The starting design is a nanobody that sits against a largely helical patch of a DUF433 domain-containing protein from Nostocales, touching it with all three CDRs and part of the framework. Every structure and binding outcome here comes from prediction, not measurement.

Target sequence: MTLKELEQQLLALSPGEKLQAIHLLAQSLGNHWQGIEKTPRVSGGEACIAKTRIPVWVLVEARRLGYSDADLLTSYPTITATDLANAWVYAEAHPDEIELAIERNEVA

Starting nanobody: EVQLVESGGGVVQPGGSLRLSCAASGFPIILYAFYWYRQAAGIERELIASIEFFDKTDYVDSVKGRFTISRDNSENTMYLQMNSLRAEDTGLYYCTARRSLPGPRASRPPPRYWGQGTLVTVSS

Predicted structure:
Amino acid sequence: MTLKELEQQLLALSPGEKLQAIHLLAQSLGNHWQGIEKTPRVSGGEACIAKTRIPVWVLVEARRLGYSDADLLTSYPTITATDLANAWVYAEAHPDEIELAIERNEVA
Amino acid sequence: EVQLVESGGGVVQPGGSLRLSCAASGFPIILYAFYWYRQAAGIERELIASIEFFDKTDYVDSVKGRFTISRDNSENTMYLQMNSLRAEDTGLYYCTARRSLPGPRASRPPPRYWGQGTLVTVSS
Repeated sequence: MTLKELEQQLLALSPGEKLQAIHLLAQSLGNHWQGIEKTPRVSGGEACIAKTRIPVWVLVEARRLGYSDADLLTSYPTITATDLANAWVYAEAHPDEIELAIERNEVA
Repeated sequence: EVQLVESGGGVVQPGGSLRLSCAASGFPIILYAFYWYRQAAGIERELIASIEFFDKTDYVDSVKGRFTISRDNSENTMYLQMNSLRAEDTGLYYCTARRSLPGPRASRPPPRYWGQGTLVTVSS
């Protein structure tokens, strides 16, 4: 079975079914967010791109300031488009965590 | 835990070059605007170079074409490349930062974070 064959079926899902499929796929990855790590001594334990000190909330805030994915890859040449995609998936799944991190750092 | 640490100052002859570094800790520099100030003896600190988000740069006329501000977000470090140095460039150079803000430049608050300064001496 190819992804192409699944594509037609996935796109035919209702909006609610699409959200369920996204959740199931995320759970099948073992609830370890791919490419994102929390390490106690790195950025205070905030979710970061794996093997870097780049917090997901920083990337979200930069995007809000107008940075595109291309701008971010230029600004952080050691990370990949896959790293950014993983960060965006993480942020979508953890909106309250990310917003709290942004708010805590806006006052500082 | 928020710190800016300058390095790279020293003594150089007129026409020479120096590169100043400003290492940031405790905050992600991509979200901040950075400024270099200099202070000659007996004079108030002067803003000489700035870098805003999207790497928009600006310079005072006296350094335009000779100095280049830049940053490396991965190393969390800002730089000032100084070429064609003159005696009047002698002074204490400060790296400074504030959060990037959208809006008019005239209403910007002063930089919130300041380094300790690094001394540049241009003498024959």

Numbering runs sequentially along each chain, not by an antibody scheme. In CDR1, P28 and L31 rest on target W57 and V58, L31 also reaches target E61 and A62, and I30 lies against target Y67 and Y76. In CDR2, F53 and F54 both meet target Y67, while framework N73 touches target S75 and Y76. In CDR3, R99 forms a salt bridge with target E61 and hydrogen bonds to the backbone of target N105, and R112 and Y113 bond to the backbone of target A108.

The first mutant combines L to Y at position 31 with F to L at position 54, and is expected to be a much weaker binder than the start. It cannot be placed reliably on the target, so there are no new contacts to inspect, and this mutant alone cannot separate the two mutations. The start remains the incumbent, the best design so far.

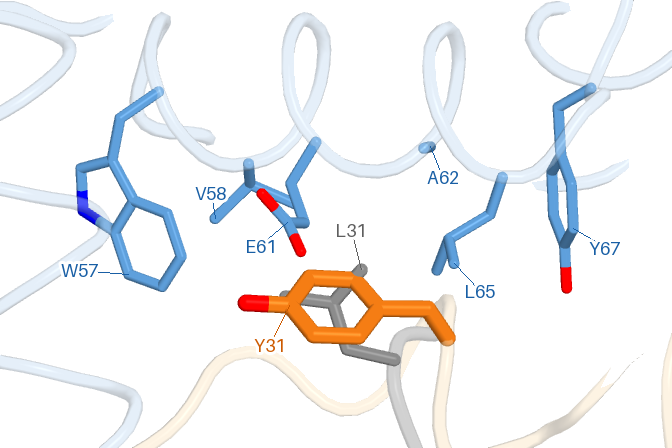
L to Y at position 31, with the old side chain gray, the new one orange, and target residues including W57, V58, E61 and A62 blue. In every panel, a dashed line is a polar contact in that particular model; the text counts only contacts that most of the models share.

Made alone, F to L at position 54 gives a much stronger predicted binder, which becomes the incumbent. The leucine keeps the backbone hydrogen bond to target Y67 and still lies against Y67 and D71, though no longer G66. A smaller, nonaromatic side chain may fit this edge more easily. The result also points to Y31 as the liability in the previous pair.

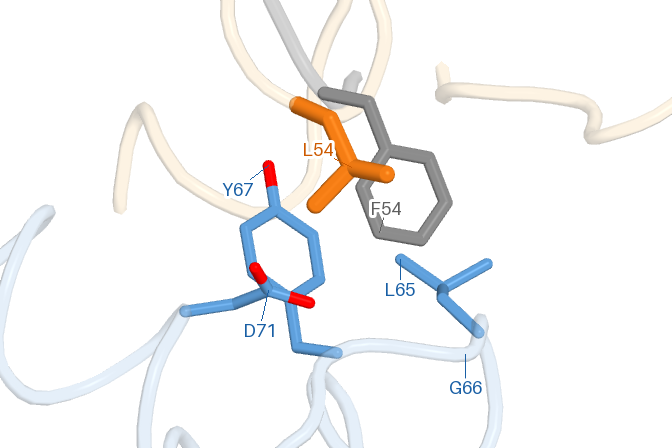
F to L at position 54, beside target G66, Y67 and D71.

With L to H at position 54, the nanobody is expected to be a weaker binder. Histidine adds hydrogen bonds to target D71 and the backbone of G66 and Y67, and further contacts appear elsewhere. These gains may not repay the cost of partly burying a polar ring where leucine packs against target D71.

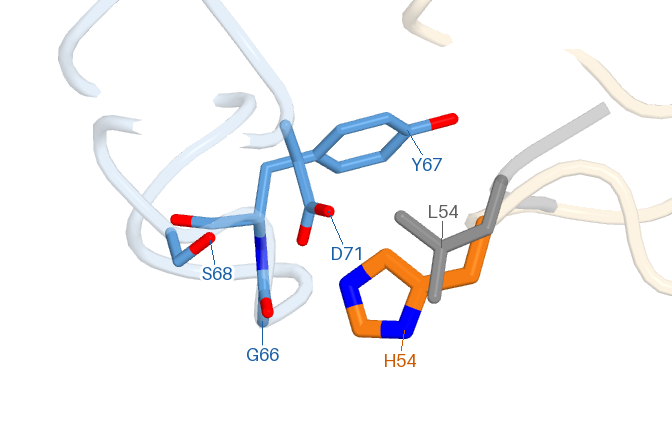
L to H at position 54, beside target G66, Y67, S68 and D71.

R to Y at position 99 also weakens predicted binding. The CDR3 salt bridge to target E61 gives way to a hydrogen bond from a neutral side chain, suggesting that this glutamate is better met by a positive charge.

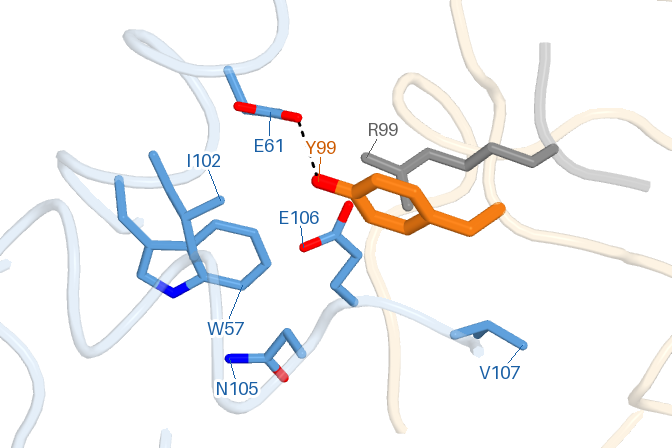
R to Y at position 99, near target W57, E61 and N105.

Pairing L to F at position 31 with Y to M at position 32 is expected to yield a weaker binder. F31 covers more of the target helix, adding V58 and L65, while neither residue at position 32 has a steady partner. Elsewhere, binder L54 and R71 lose their hydrogen bonds to target Y67, and R99 loses its salt bridge. The larger ring may shift the nanobody, but either mutation could be responsible.

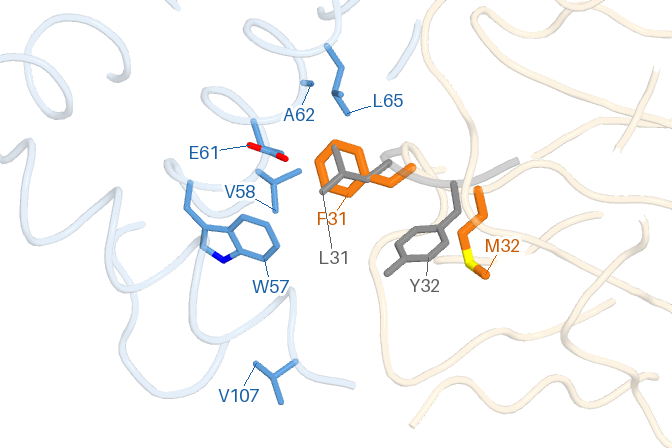
L to F at position 31 and Y to M at position 32, with target W57, V58, E61, A62 and L65.

Y to R at position 32 lowers the predicted affinity. The arginine only grazes target N105, and although binder N73 gains a hydrogen bond to target S75, the bridge from R99 to target E61 disappears. The tyrosine may help organize the neighboring loops.

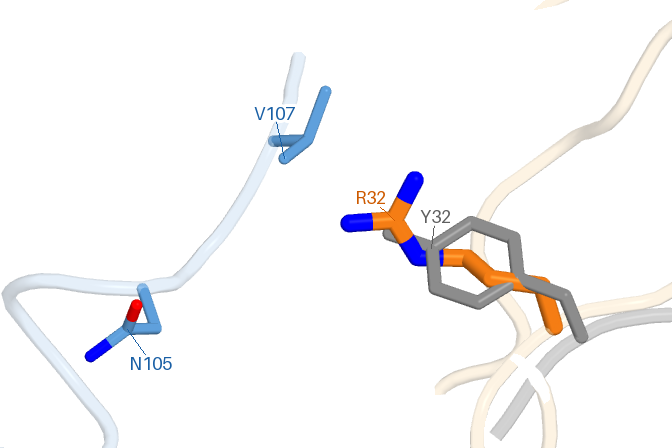
Y to R at position 32, near target N105 and V107.

The mutant with I to V at position 30 is expected to be a weaker binder. Valine still touches target Y67 and Y76, and its backbone now bonds to Y67. Being one carbon smaller, it probably fills the space by these rings less completely.

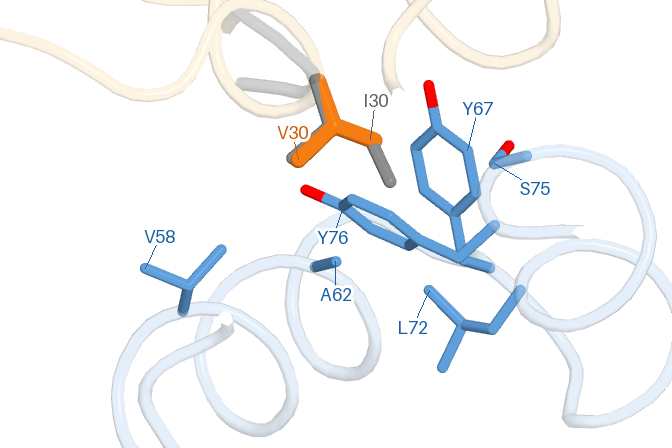
I to V at position 30, among target A62, Y67, L72 and Y76.

For Y to D at position 32, the prediction is a much weaker binder, with no dependable placement on the target. The tyrosine has no steady contact to lose, so the cause is uncertain. Losing the ring may unsettle CDR1, and a negative charge may suit this acidic surface poorly.

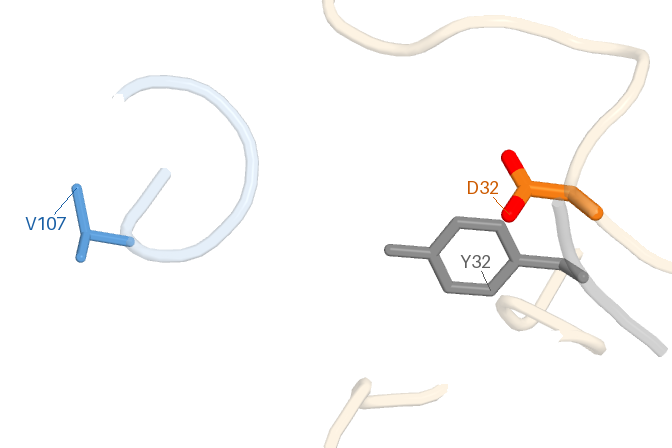
Y to D at position 32, near target V107.

F to V at position 53 is expected to make a stronger binder, and joins L54 in the incumbent. Valine touches the same target residues, L65 and Y67. Binder I30 now reaches target A62, L54 reaches target G66, and N73 bonds to target S75, while P28, R71 and N73 give up contacts with target W57, Y67 and Y76, respectively. Less bulk in CDR2 plausibly lets the surfaces settle together differently.

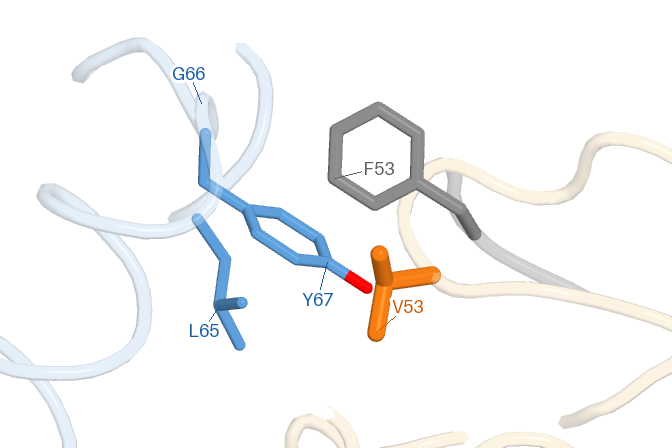
F to V at position 53, beside target L65, G66 and Y67.

A weaker binder is expected from P to Y at position 102. The tyrosine keeps proline's contacts with target E61, R64 and L65 and adds a hydrogen bond to E61. However, binder L101 leaves target E106 and Y113 loses its bond to target A108, so proline's rigidity may hold CDR3 in a useful shape.

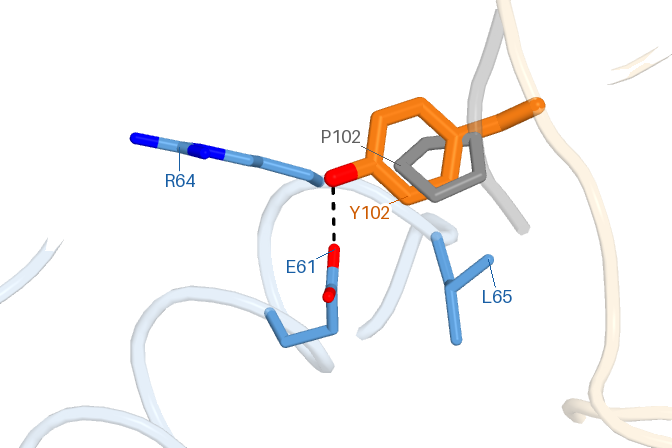
P to Y at position 102, against target E61, R64 and L65.

Together, I to W at position 30 and P to Y at position 111 give a much weaker predicted binder that has no trustworthy docked position. In the incumbent, I30 nestles among target A62, Y67 and Y76, whereas P111 has no regular partner. Tryptophan may be too large there, though an effect of Y111 on CDR3 cannot be excluded.

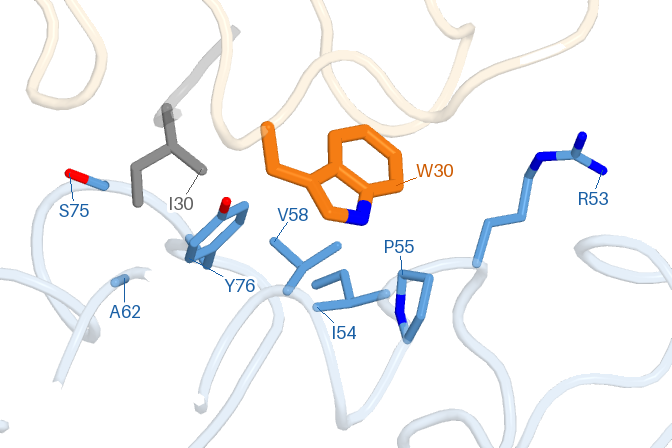
I to W at position 30, with target V58, A62, S75 and Y76.

The mutant carrying S to G at position 107 and P to R at position 110 is expected to be a stronger binder, and both mutations are kept. Neither CDR3 position touches the target consistently before or after, so contacts do not explain the gain. Altered loop flexibility or added positive charge could contribute.

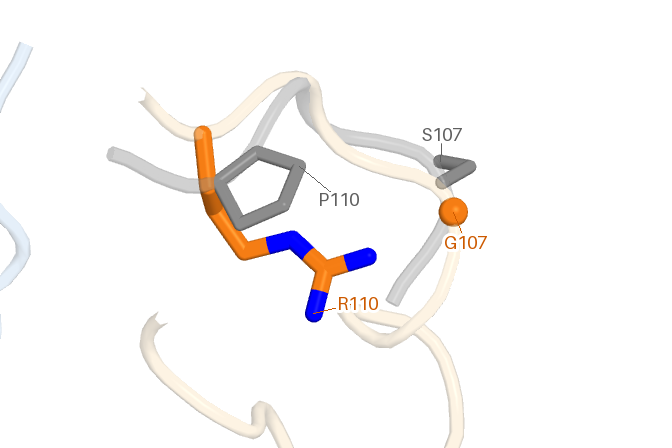
S to G at position 107 and P to R at position 110, with no target residue close enough to draw.

L to R at position 54 leaves predicted binding about the same, and the incumbent keeps leucine. Arginine retains the contacts with target G66 and Y67, including the backbone hydrogen bond, but loses target D71 instead of pairing with it. Its flexible hydrocarbon stem may stand in for leucine better than a ring does.

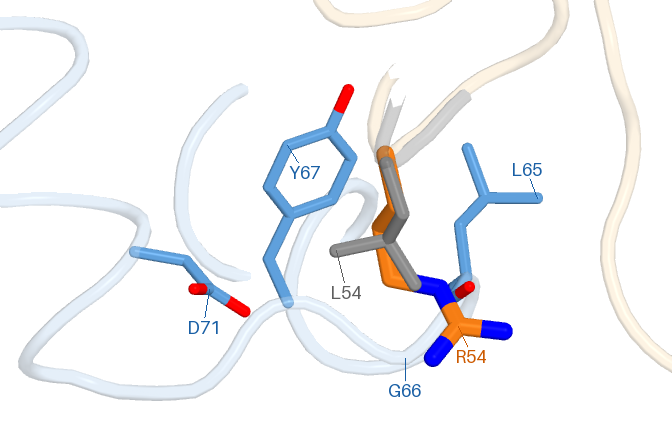
L to R at position 54, beside target G66, Y67 and D71.

Combining L to V at position 101 with Y to K at position 113 is expected to produce a weaker binder. Where L101 rests on target E106, the shorter valine only brushes E106 and L65, and K113 lacks the tyrosine's faint contact with target V107. Either loss could loosen CDR3.

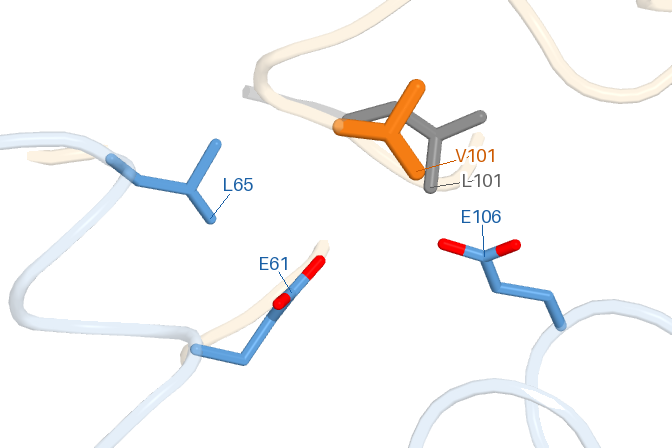
L to V at position 101, near target E61, L65 and E106.

Predicted binding falls with Y to N at position 32. Neither side chain holds a steady contact, and binder L31 even gains target L65, so the contacts offer no explanation. A structural role for the ring would fit all the replacements tried here.

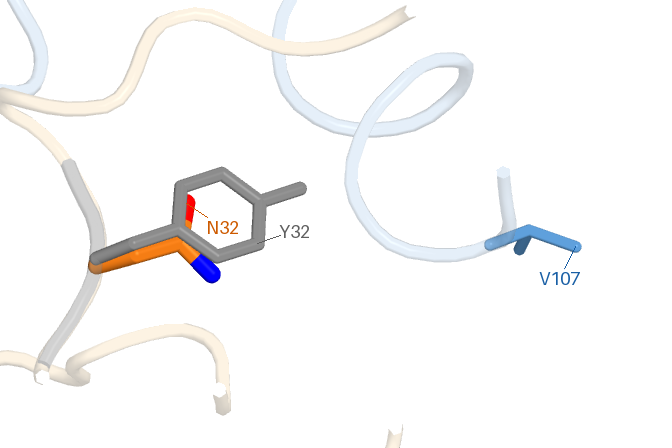
Y to N at position 32, near target V107.

With F to L at position 34, the mutant is expected to be a stronger binder and becomes the incumbent. This CDR1 residue has no lasting target contact in either form. Binder L31 gains target L65 as V53 releases it, and R71 recovers its hydrogen bond to target Y67, suggesting an indirect effect through packing within the nanobody.

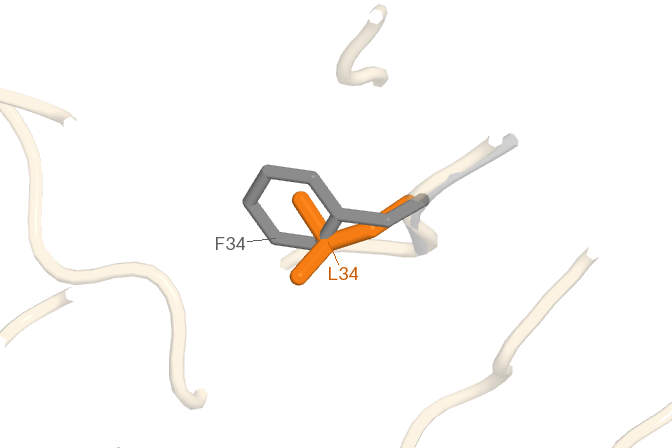
F to L at position 34, with no target residue close enough to draw.

L to M at position 31 gives a weaker predicted binder. Methionine keeps target W57, V58 and E61 but loses A62 and L65, and the bond from binder R71 to target Y67 goes too. Leucine's branched shape appears to match this helix better.

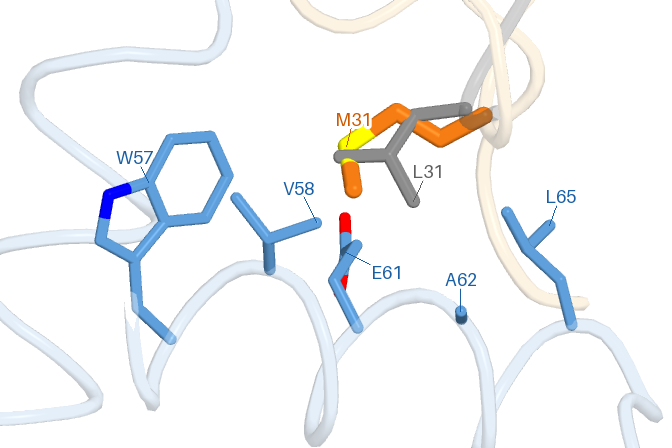
L to M at position 31, against target W57, V58, E61, A62 and L65.

The best design overall carries L34, V53, L54, G107 and R110. It is expected to be a much stronger binder than the start, and its interface is modelled with confidence.

Final nanobody: EVQLVESGGGVVQPGGSLRLSCAASGFPIILYALYWYRQAAGIERELIASIEVLDKTDYVDSVKGRFTISRDNSENTMYLQMNSLRAEDTGLYYCTARRSLPGPRAGRPRPRYWGQGTLVTVSS

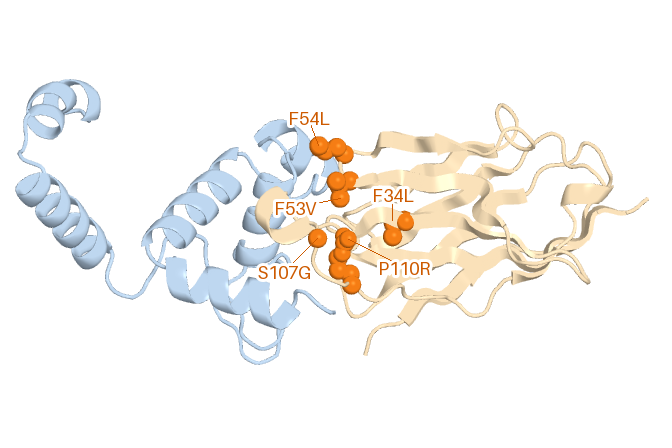
The final complex, with the target pale blue, the binder pale orange, and side chains that differ from the start as orange spheres.

Against this target, the predictions favor medium-sized aliphatic side chains at the center of the interface: I30 against target Y67 and Y76, L31 along the target helix from W57 to L65, and V53 and L54 around target Y67, with arginine tolerated at position 54. Framework R71 and N73 add hydrogen bonds to target Y67 and S75, respectively.

On the acidic side, they favor positive charge in CDR3. Binder R99 pairs with target E61, and in the final model R105 bridges to target E61 and E106 and R108 to target E103 and E106, although no mutant tests those two arginines. Binder P102 is worth keeping, as is Y32, which bonds to the backbone of target A108 in the final model. Away from direct contact, the predictions prefer L34 and the pair G107 and R110. They argue against rings at binder positions 31, 53 and 54, methionine at 31, shortening I30, replacing Y32, and trading the R99 salt bridge for a neutral hydrogen bond.